The target was a GIY-YIG nuclease family protein from Jeotgalibacillus, possibly a single domain of it.

Target sequence: MERETDHYFYVLYCRDGSYYGGYTIDLDRRLEQHNAGTASKYTRTRRPVEMIHHEVFSTKREAMQAEYAFKKQTRRQKDRYLEERRECHASNSAKLSST

Starting nanobody, numbered sequentially along the chain: QVQLQESGGGLVQAGGSLRLSCAASGSTFSGRPMGWYRQAPGKEREFVAAIYEVRSPKYADSVKGRFTISRDNAKNTVYLQMNSLKPEDTAVYYCAVLGFDGLEPYYWGQGTQVTVSS

Predicted complex (target, then binder):
Amino acid sequence: MERETDHYFYVLYCRDGSYYGGYTIDLDRRLEQHNAGTASKYTRTRRPVEMIHHEVFSTKREAMQAEYAFKKQTRRQKDRYLEERRECHASNSAKLSST
Amino acid sequence: QVQLQESGGGLVQAGGSLRLSCAASGSTFSGRPMGWYRQAPGKEREFVAAIYEVRSPKYADSVKGRFTISRDNAKNTVYLQMNSLKPEDTAVYYCAVLGFDGLEPYYWGQGTQVTVSS
């Protein structure tokens, strides 16, 4: 029997500094599509883009729920969300300023 | 499988300059962070510099102002310009493909030796 595939929520950082949240089963292929201009009208005009975050889920529903939750956040909330993920091993300190 | 080939290493006097190149083949690197690391004899491999598609490059404190990382996506090549070299910069320099978040190397090159004489 075929193994279940991984499902990803991901975040791109665009040339204009904006974020794009998305869903895919293949991170490399999707990033390539975005930078080729064949994935989304939003990112096509804001290339190049880079993937700055992803989360893995066992179901499509869970991944899409994460995507929707991210998309509803304000920019300040998105910045905090992403920074907390970068600092997950830095305990409670707010000293980290870059990756 | 991706292949990374470093070049441009060698022997140089302190205060001199070298430019390292890292050519990538076997897959596309568009959108992937790339980095340089180095390893001196008897020491652990250490971060030197990273380059992204959009975010500003990052550098280890010990090389800031002296080293510059750049990339040419059309050639799938990453460069490290090293100026004002010091004997403590002596190491094997490795090119690496980083994970999407830019925190950990996934693929390494073979390395190129840089030796800085006093």

Every gain, loss or lack of change described here, like every structure, was computed rather than measured.

## Candidate 1: T28→Y + G31→L + V54→H

In the binder's CDR1, T28 had no steady contact and G31 grazed target L31. V54, in CDR2, packed against target Y13, P48, V49 and E50, with a backbone hydrogen bond to E50.

The modelled interface deteriorated sharply, leaving no reliable pose. Each edit added bulk, so crowding was plausible, particularly around the closely surrounded V54, but this combination could not single out a cause.

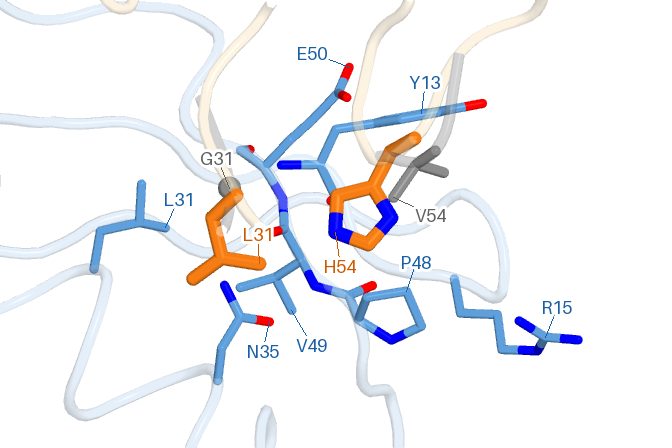
V54→H and G31→L laid onto the parent pose near target Y13, L31 and E50, with old side chains gray, new ones orange and target residues blue. Only one of the repeated predictions is pictured each time, with dashes for its possible hydrogen bonds; some don't hold up in repeat predictions, and the text doesn't count them.

## Candidate 2: E53→S + G99→A + Y106→E

Binder E53, in CDR2, made a backbone hydrogen bond to target E50. The CDR3 residues G99 and Y106 had no lasting contacts.

Predicted binding was greatly reduced, and the model could not place the binder with confidence. Serine can make the same backbone bond as glutamate, so the CDR3 edits may have been responsible, perhaps by altering the loop's shape.

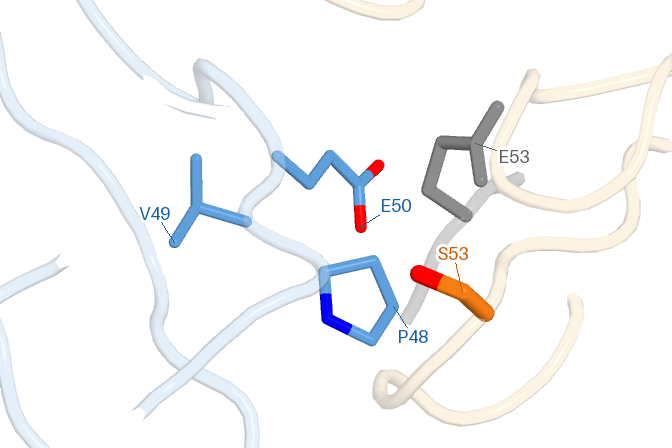
E53→S beside target P48, V49 and E50.

## Candidate 3: Y52→R

Y52, in the binder's CDR2, only brushed target E50.

The modelled interaction got stronger, and this candidate became the parent sequence. R52 packed against target E50, while binder T28 gained contact with target E32 and binder F100 lost contact with target D28. A long, positive side chain probably suited the acidic neighbor, although no salt bridge appeared.

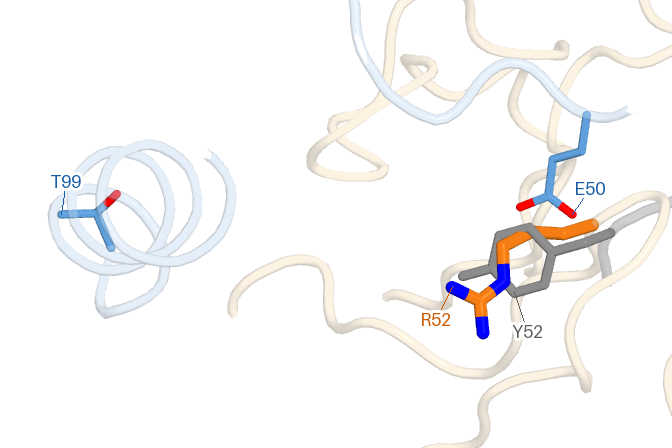
Y52→R with target E50 and T99.

## Candidate 4: T28→K + F100→W + D101→Q

Binder T28 rested against target E32. In CDR3, F100 packed on target L27, L31 and M51, while D101 lay against target H53 and H89 and hydrogen-bonded to the H53 backbone.

This candidate was inferior by the score. K28 added a salt bridge to target E32, and Q101 hydrogen-bonded to target H53 and the backbone of H54 but left H89. W100 reached target H54 and lost L27. A poorer fit of the larger ring may have outweighed the new charge pair, though the effects could not be separated.

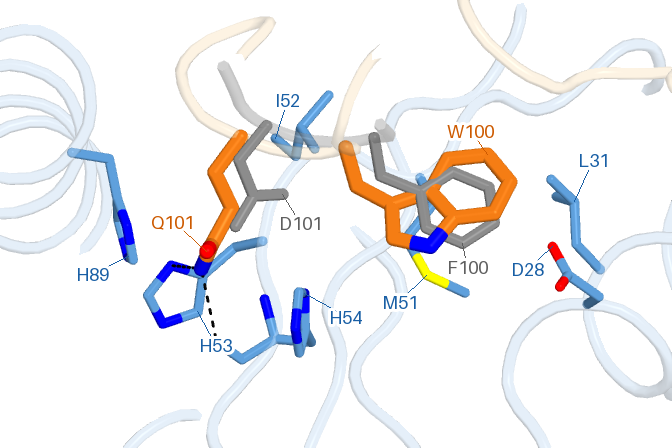
F100→W and D101→Q near target L31, M51, H53 and H54.

## Candidate 5: G31→S + E53→S + E104→D

Binder G31 lightly touched target L31, N35 and V49, and E53 now only skimmed target P48, V49 and E50. E104, in CDR3, had no steady partner.

The modelled interface improved, and these edits were carried forward. S31 packed on target L31 and hydrogen-bonded to E32 and N35, while S53 made a backbone hydrogen bond to target E50. Binder S30 also bonded to target E32 as T28 withdrew, and D104 remained free.

A small hydroxyl-bearing residue seemed well matched to the polar side chains of the target helix, and removing a negative charge near target E50 may have helped too. Since E53→S also appeared in candidate 2, it was evidently not harmful in every setting.

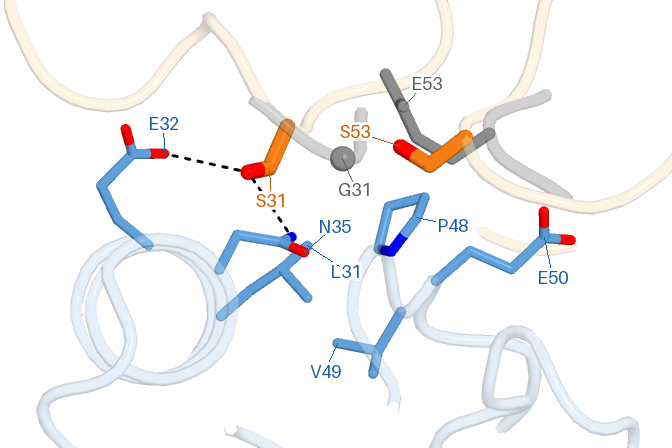
G31→S and E53→S with target L31, E32, N35 and E50.

## Candidate 6: S31→K + F100→E + D101→Y

Binder S31 held its new contacts with target L31, E32 and N35. F100 packed on target L27, D28, L31 and M51, and D101 on target I52.

The modelled interaction got much weaker, with no dependable pose. Glutamate at 100 would put a negative charge against a largely hydrophobic patch and beside target D28. That was a likely cost, although the larger residues at 31 and 101 could also have interfered.

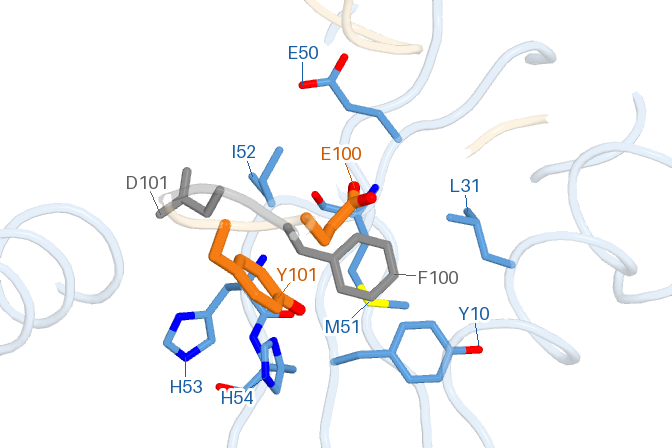
D101→Y and F100→E laid onto the parent pose near target L31, M51, I52 and H53.

## Candidate 7: R32→K

R32, in the binder's CDR1, formed a salt bridge with target D28.

Predicted binding was reduced. K32 kept the bridge, but binder S30 and S31 lost their hydrogen bonds to target E32, and F100 lost target L27. New contacts, from binder T28 to target E32 and from D101 to the target H53 backbone, did not compensate. Arginine's longer reach and flat charged group may have positioned the loop better, so charge alone seemed insufficient.

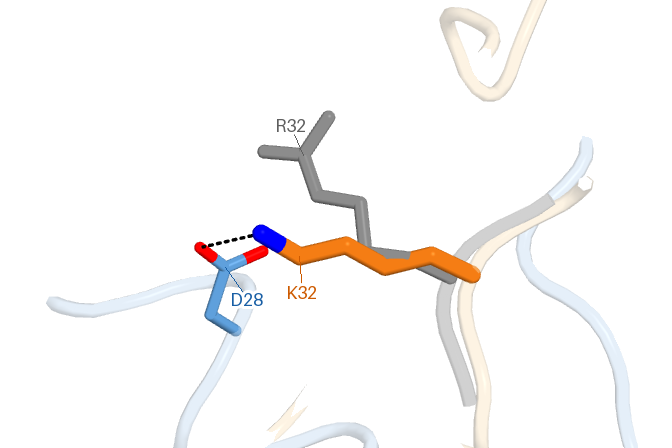
R32→K beside target D28.

## Candidate 8: G102→S + P105→A + Y106→S

None of these CDR3 residues touched the target consistently.

The candidate was superior by the score and became the parent sequence. The new residues made no steady contacts either, but the pose shifted and binder D101 gained a hydrogen bond to the target H53 backbone. Replacing glycine and proline changes the shapes a loop can adopt, so the benefit was probably indirect.

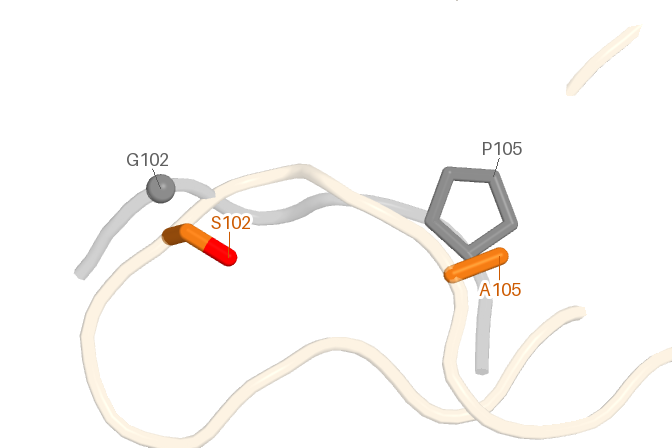
G102→S and P105→A, with no target residue close enough to draw.

## Candidate 9: S53→L + R55→S + F100→L

Binder S53 now just grazed target P48, V49 and E50. R55, in CDR2, packed on target Y13 and E50, holding E50 through both a salt bridge and a backbone hydrogen bond. F100 covered target L27, D28, L31 and M51.

The modelled interface deteriorated badly, and no convincing pose emerged. Serine could not replace arginine's charge, and leucine offered less surface than phenylalanine. Either loss, or the added bulk at 53, might have accounted for the result.

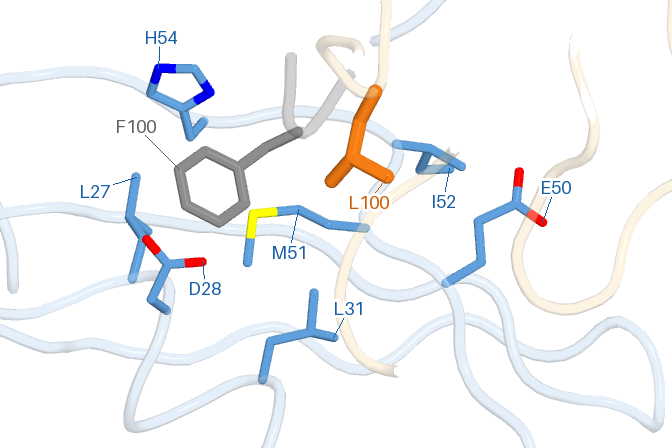
F100→L laid onto the parent pose near target L27, D28, L31 and M51.

## Candidate 10: R55→Y

Binder R55 lay against target Y13 and paired its charge with target E50.

With this edit alone, predicted binding was severely reduced and the pose became uncertain. Tyrosine could in principle pack against another aromatic ring, but it cannot form a salt bridge. Together with the serine variant, this suggested a need for a long, positive side chain here.

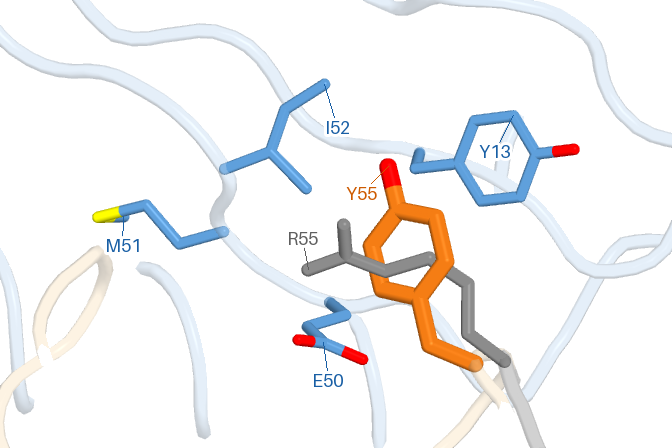
R55→Y near target Y13, E50, M51 and I52.

## Candidate 11: F29→Y

F29, in the binder's CDR1, made only glancing contact with target D28.

Predicted binding was essentially unchanged, and the parent sequence was retained. Y29 brushed target D28 and E32 without forming a hydrogen bond. The added hydroxyl apparently mattered little at the edge of the interface.

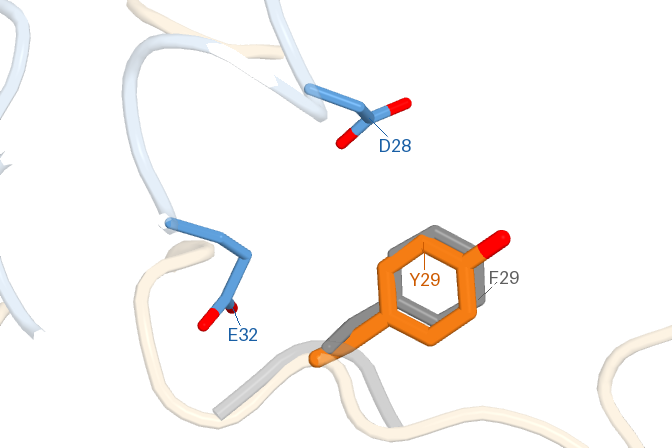
F29→Y beside target D28 and E32.

## Candidate 12: S31→I + V54→Q + F100→V

Binder S31 hydrogen-bonded to target E32 and N35. V54 nestled among target Y13, C14, P48, V49 and E50, and F100 lay on the patch around target L31 and M51.

This candidate was far inferior by the score and had no trustworthy pose. It removed a hydroxyl, put a longer polar residue in a snug site, and shrank a hydrophobic contact. Any of these could have been costly.

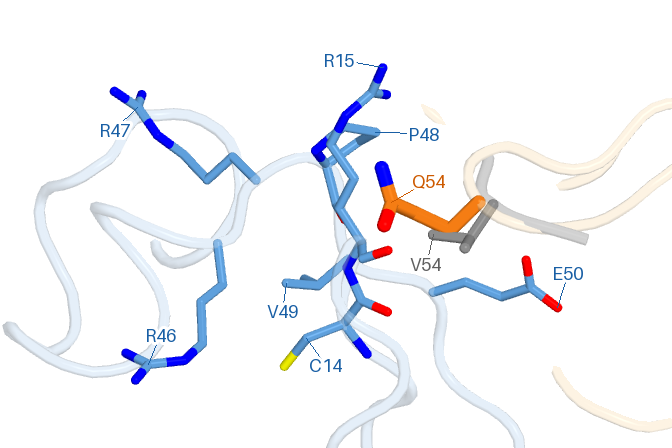
V54→Q laid onto the parent pose near target C14, P48, V49 and E50.

## Candidate 13: S31→T + S53→Q + F100→W

Binder S31 contacted target L31, E32 and N35, and S53 sat loosely by target P48, V49 and E50. F100 packed on target L27, D28, L31 and M51.

The modelled interaction got considerably weaker, and the pose moved. T31 packed on target L31 and E32 but lost the hydrogen bonds. Q53 packed on target E50 and made a backbone bond to it, while W100 kept phenylalanine's partners. Binder D101 lost its bond to target H53, and R55 gained target I52 but approached the like-charged target R86. The larger side chains may have displaced the binder, trading favorable polar contacts for repulsion.

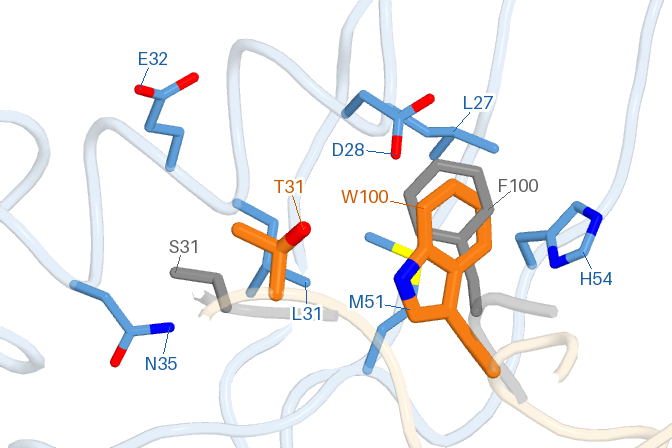
F100→W and S31→T with target L27, L31, E32, N35 and M51.

## Candidate 14: S30→A + S31→I + F100→Q

In CDR1, binder S30 hydrogen-bonded to target E32, and S31 to both E32 and N35. F100 supplied the neighboring hydrophobic contact with target L27, L31 and M51.

Predicted binding was heavily reduced, and the binder found no settled position. The edits put nonpolar groups against polar partners and a polar amide against nonpolar ones, a mismatch that probably explained the loss.

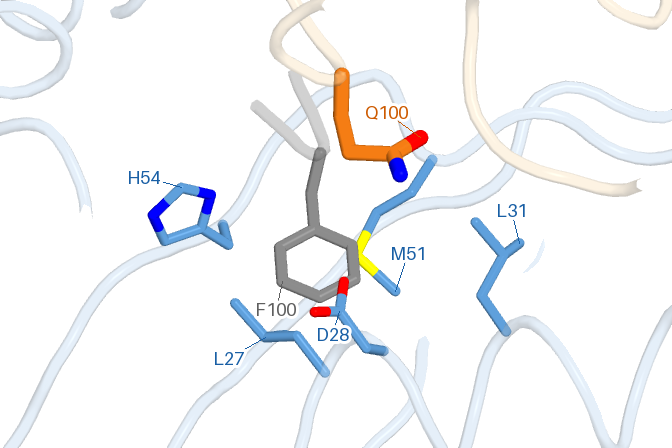
F100→Q near target L27, D28, L31 and M51.

## Candidate 15: R52→Y

Binder R52 packed against target E50, and this edit restored the starting residue.

The modelled interface deteriorated markedly. The pose shifted, Y52 left target E50 and only grazed D28, and binder D101 lost its bond to the target H53 backbone. In agreement with candidate 3, arginine appeared to help hold CDR2 by the acidic E50.

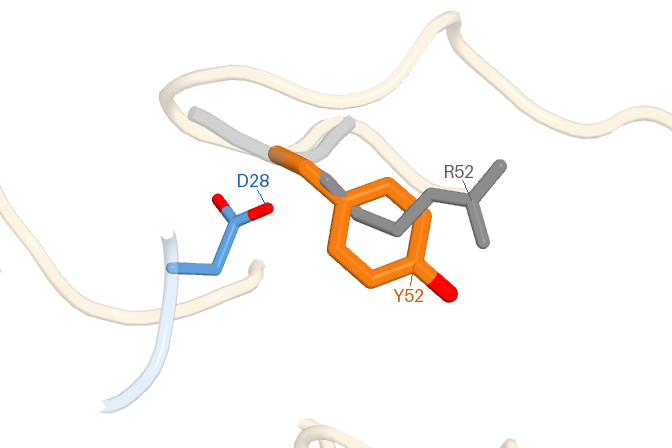
R52→Y near target D28, with the old binder laid onto the new pose.

## Candidate 16: V54→H

Binder V54 packed among target Y13, C14, P48, V49 and E50, with its backbone bonded to E50.

The modelled interaction became far weaker, and no reliable pose remained. Histidine, like glutamine, is larger and more polar than valine and probably fitted this site poorly. This edit alone might therefore have been enough to explain candidate 1.

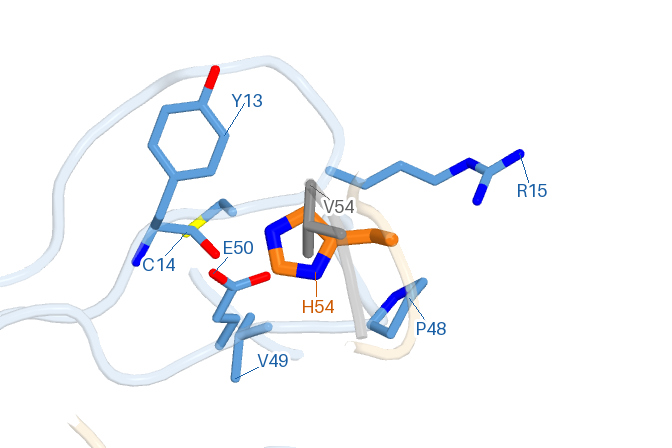
V54→H laid onto the parent pose near target Y13, C14, P48, V49 and E50.

## Candidate 17: F29→Y + P33→A + L103→F

Binder F29 lightly touched target D28. Neither P33 in CDR1 nor L103 in CDR3 had a steady contact.

Predicted binding was improved, and all these edits were kept. None of the new residues engaged the target steadily. Binder S53 regained its backbone bond to target E50, while D101 lost its bond to the target H53 backbone. The contacts did not clearly explain the gain. Because F29→Y alone had been neutral, an effect of the other edits on loop shape was plausible.

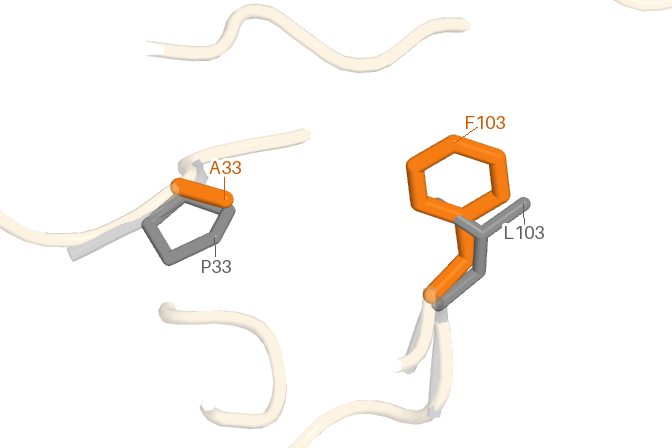
L103→F and P33→A, with no target residue near enough to draw.

## What the predictions favored

Candidate 17 was the best design overall, far superior to the start by the score and with a confidently modelled interface. It carried F29→Y + G31→S + P33→A + Y52→R + E53→S + G102→S + L103→F + E104→D + P105→A + Y106→S.

Final sequence: QVQLQESGGGLVQAGGSLRLSCAASGSTYSSRAMGWYRQAPGKEREFVAAIRSVRSPKYADSVKGRFTISRDNAKNTVYLQMNSLKPEDTAVYYCAVLGFDSFDASYWGQGTQVTVSS

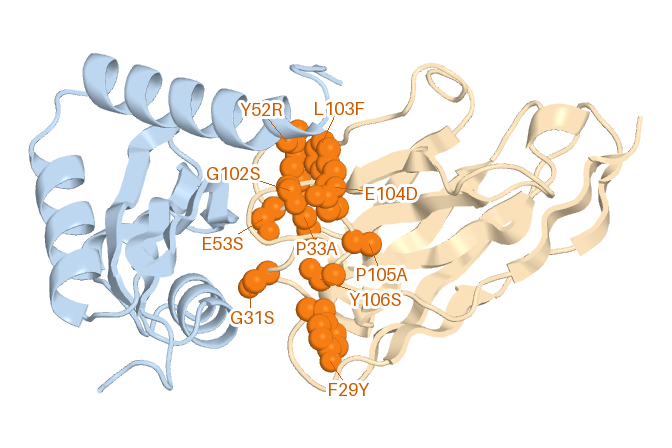
The final complex, with the target pale blue, the binder pale orange and side chains that differ from the start as orange spheres.

Around target E50, the predictions favored arginines at binder positions 52 and 55, the first packing against it and the second forming a salt bridge. Between them, S53 and V54 made backbone hydrogen bonds, and the compact valine fitted among target Y13, C14, R15, P48 and V49.

Along the target helix, they favored a small hydrogen-bonding serine at binder 31 for E32 and N35, and arginine at 32 for D28. Phenylalanine at 100 covered target L27, L31 and M51, although its replacements were only tested alongside other edits. Binder D101 finished packed against target I52 and H53 and hydrogen-bonded to H54. Loop positions without direct contacts also offered room for predicted gains.

The clearest things to avoid were tyrosine at binder 52 or 55, histidine at 54 and lysine at 32. With less certainty, the predictions also argued against enlarging S31, putting glutamine at 54, or exchanging F100 for a smaller, polar or bulkier residue.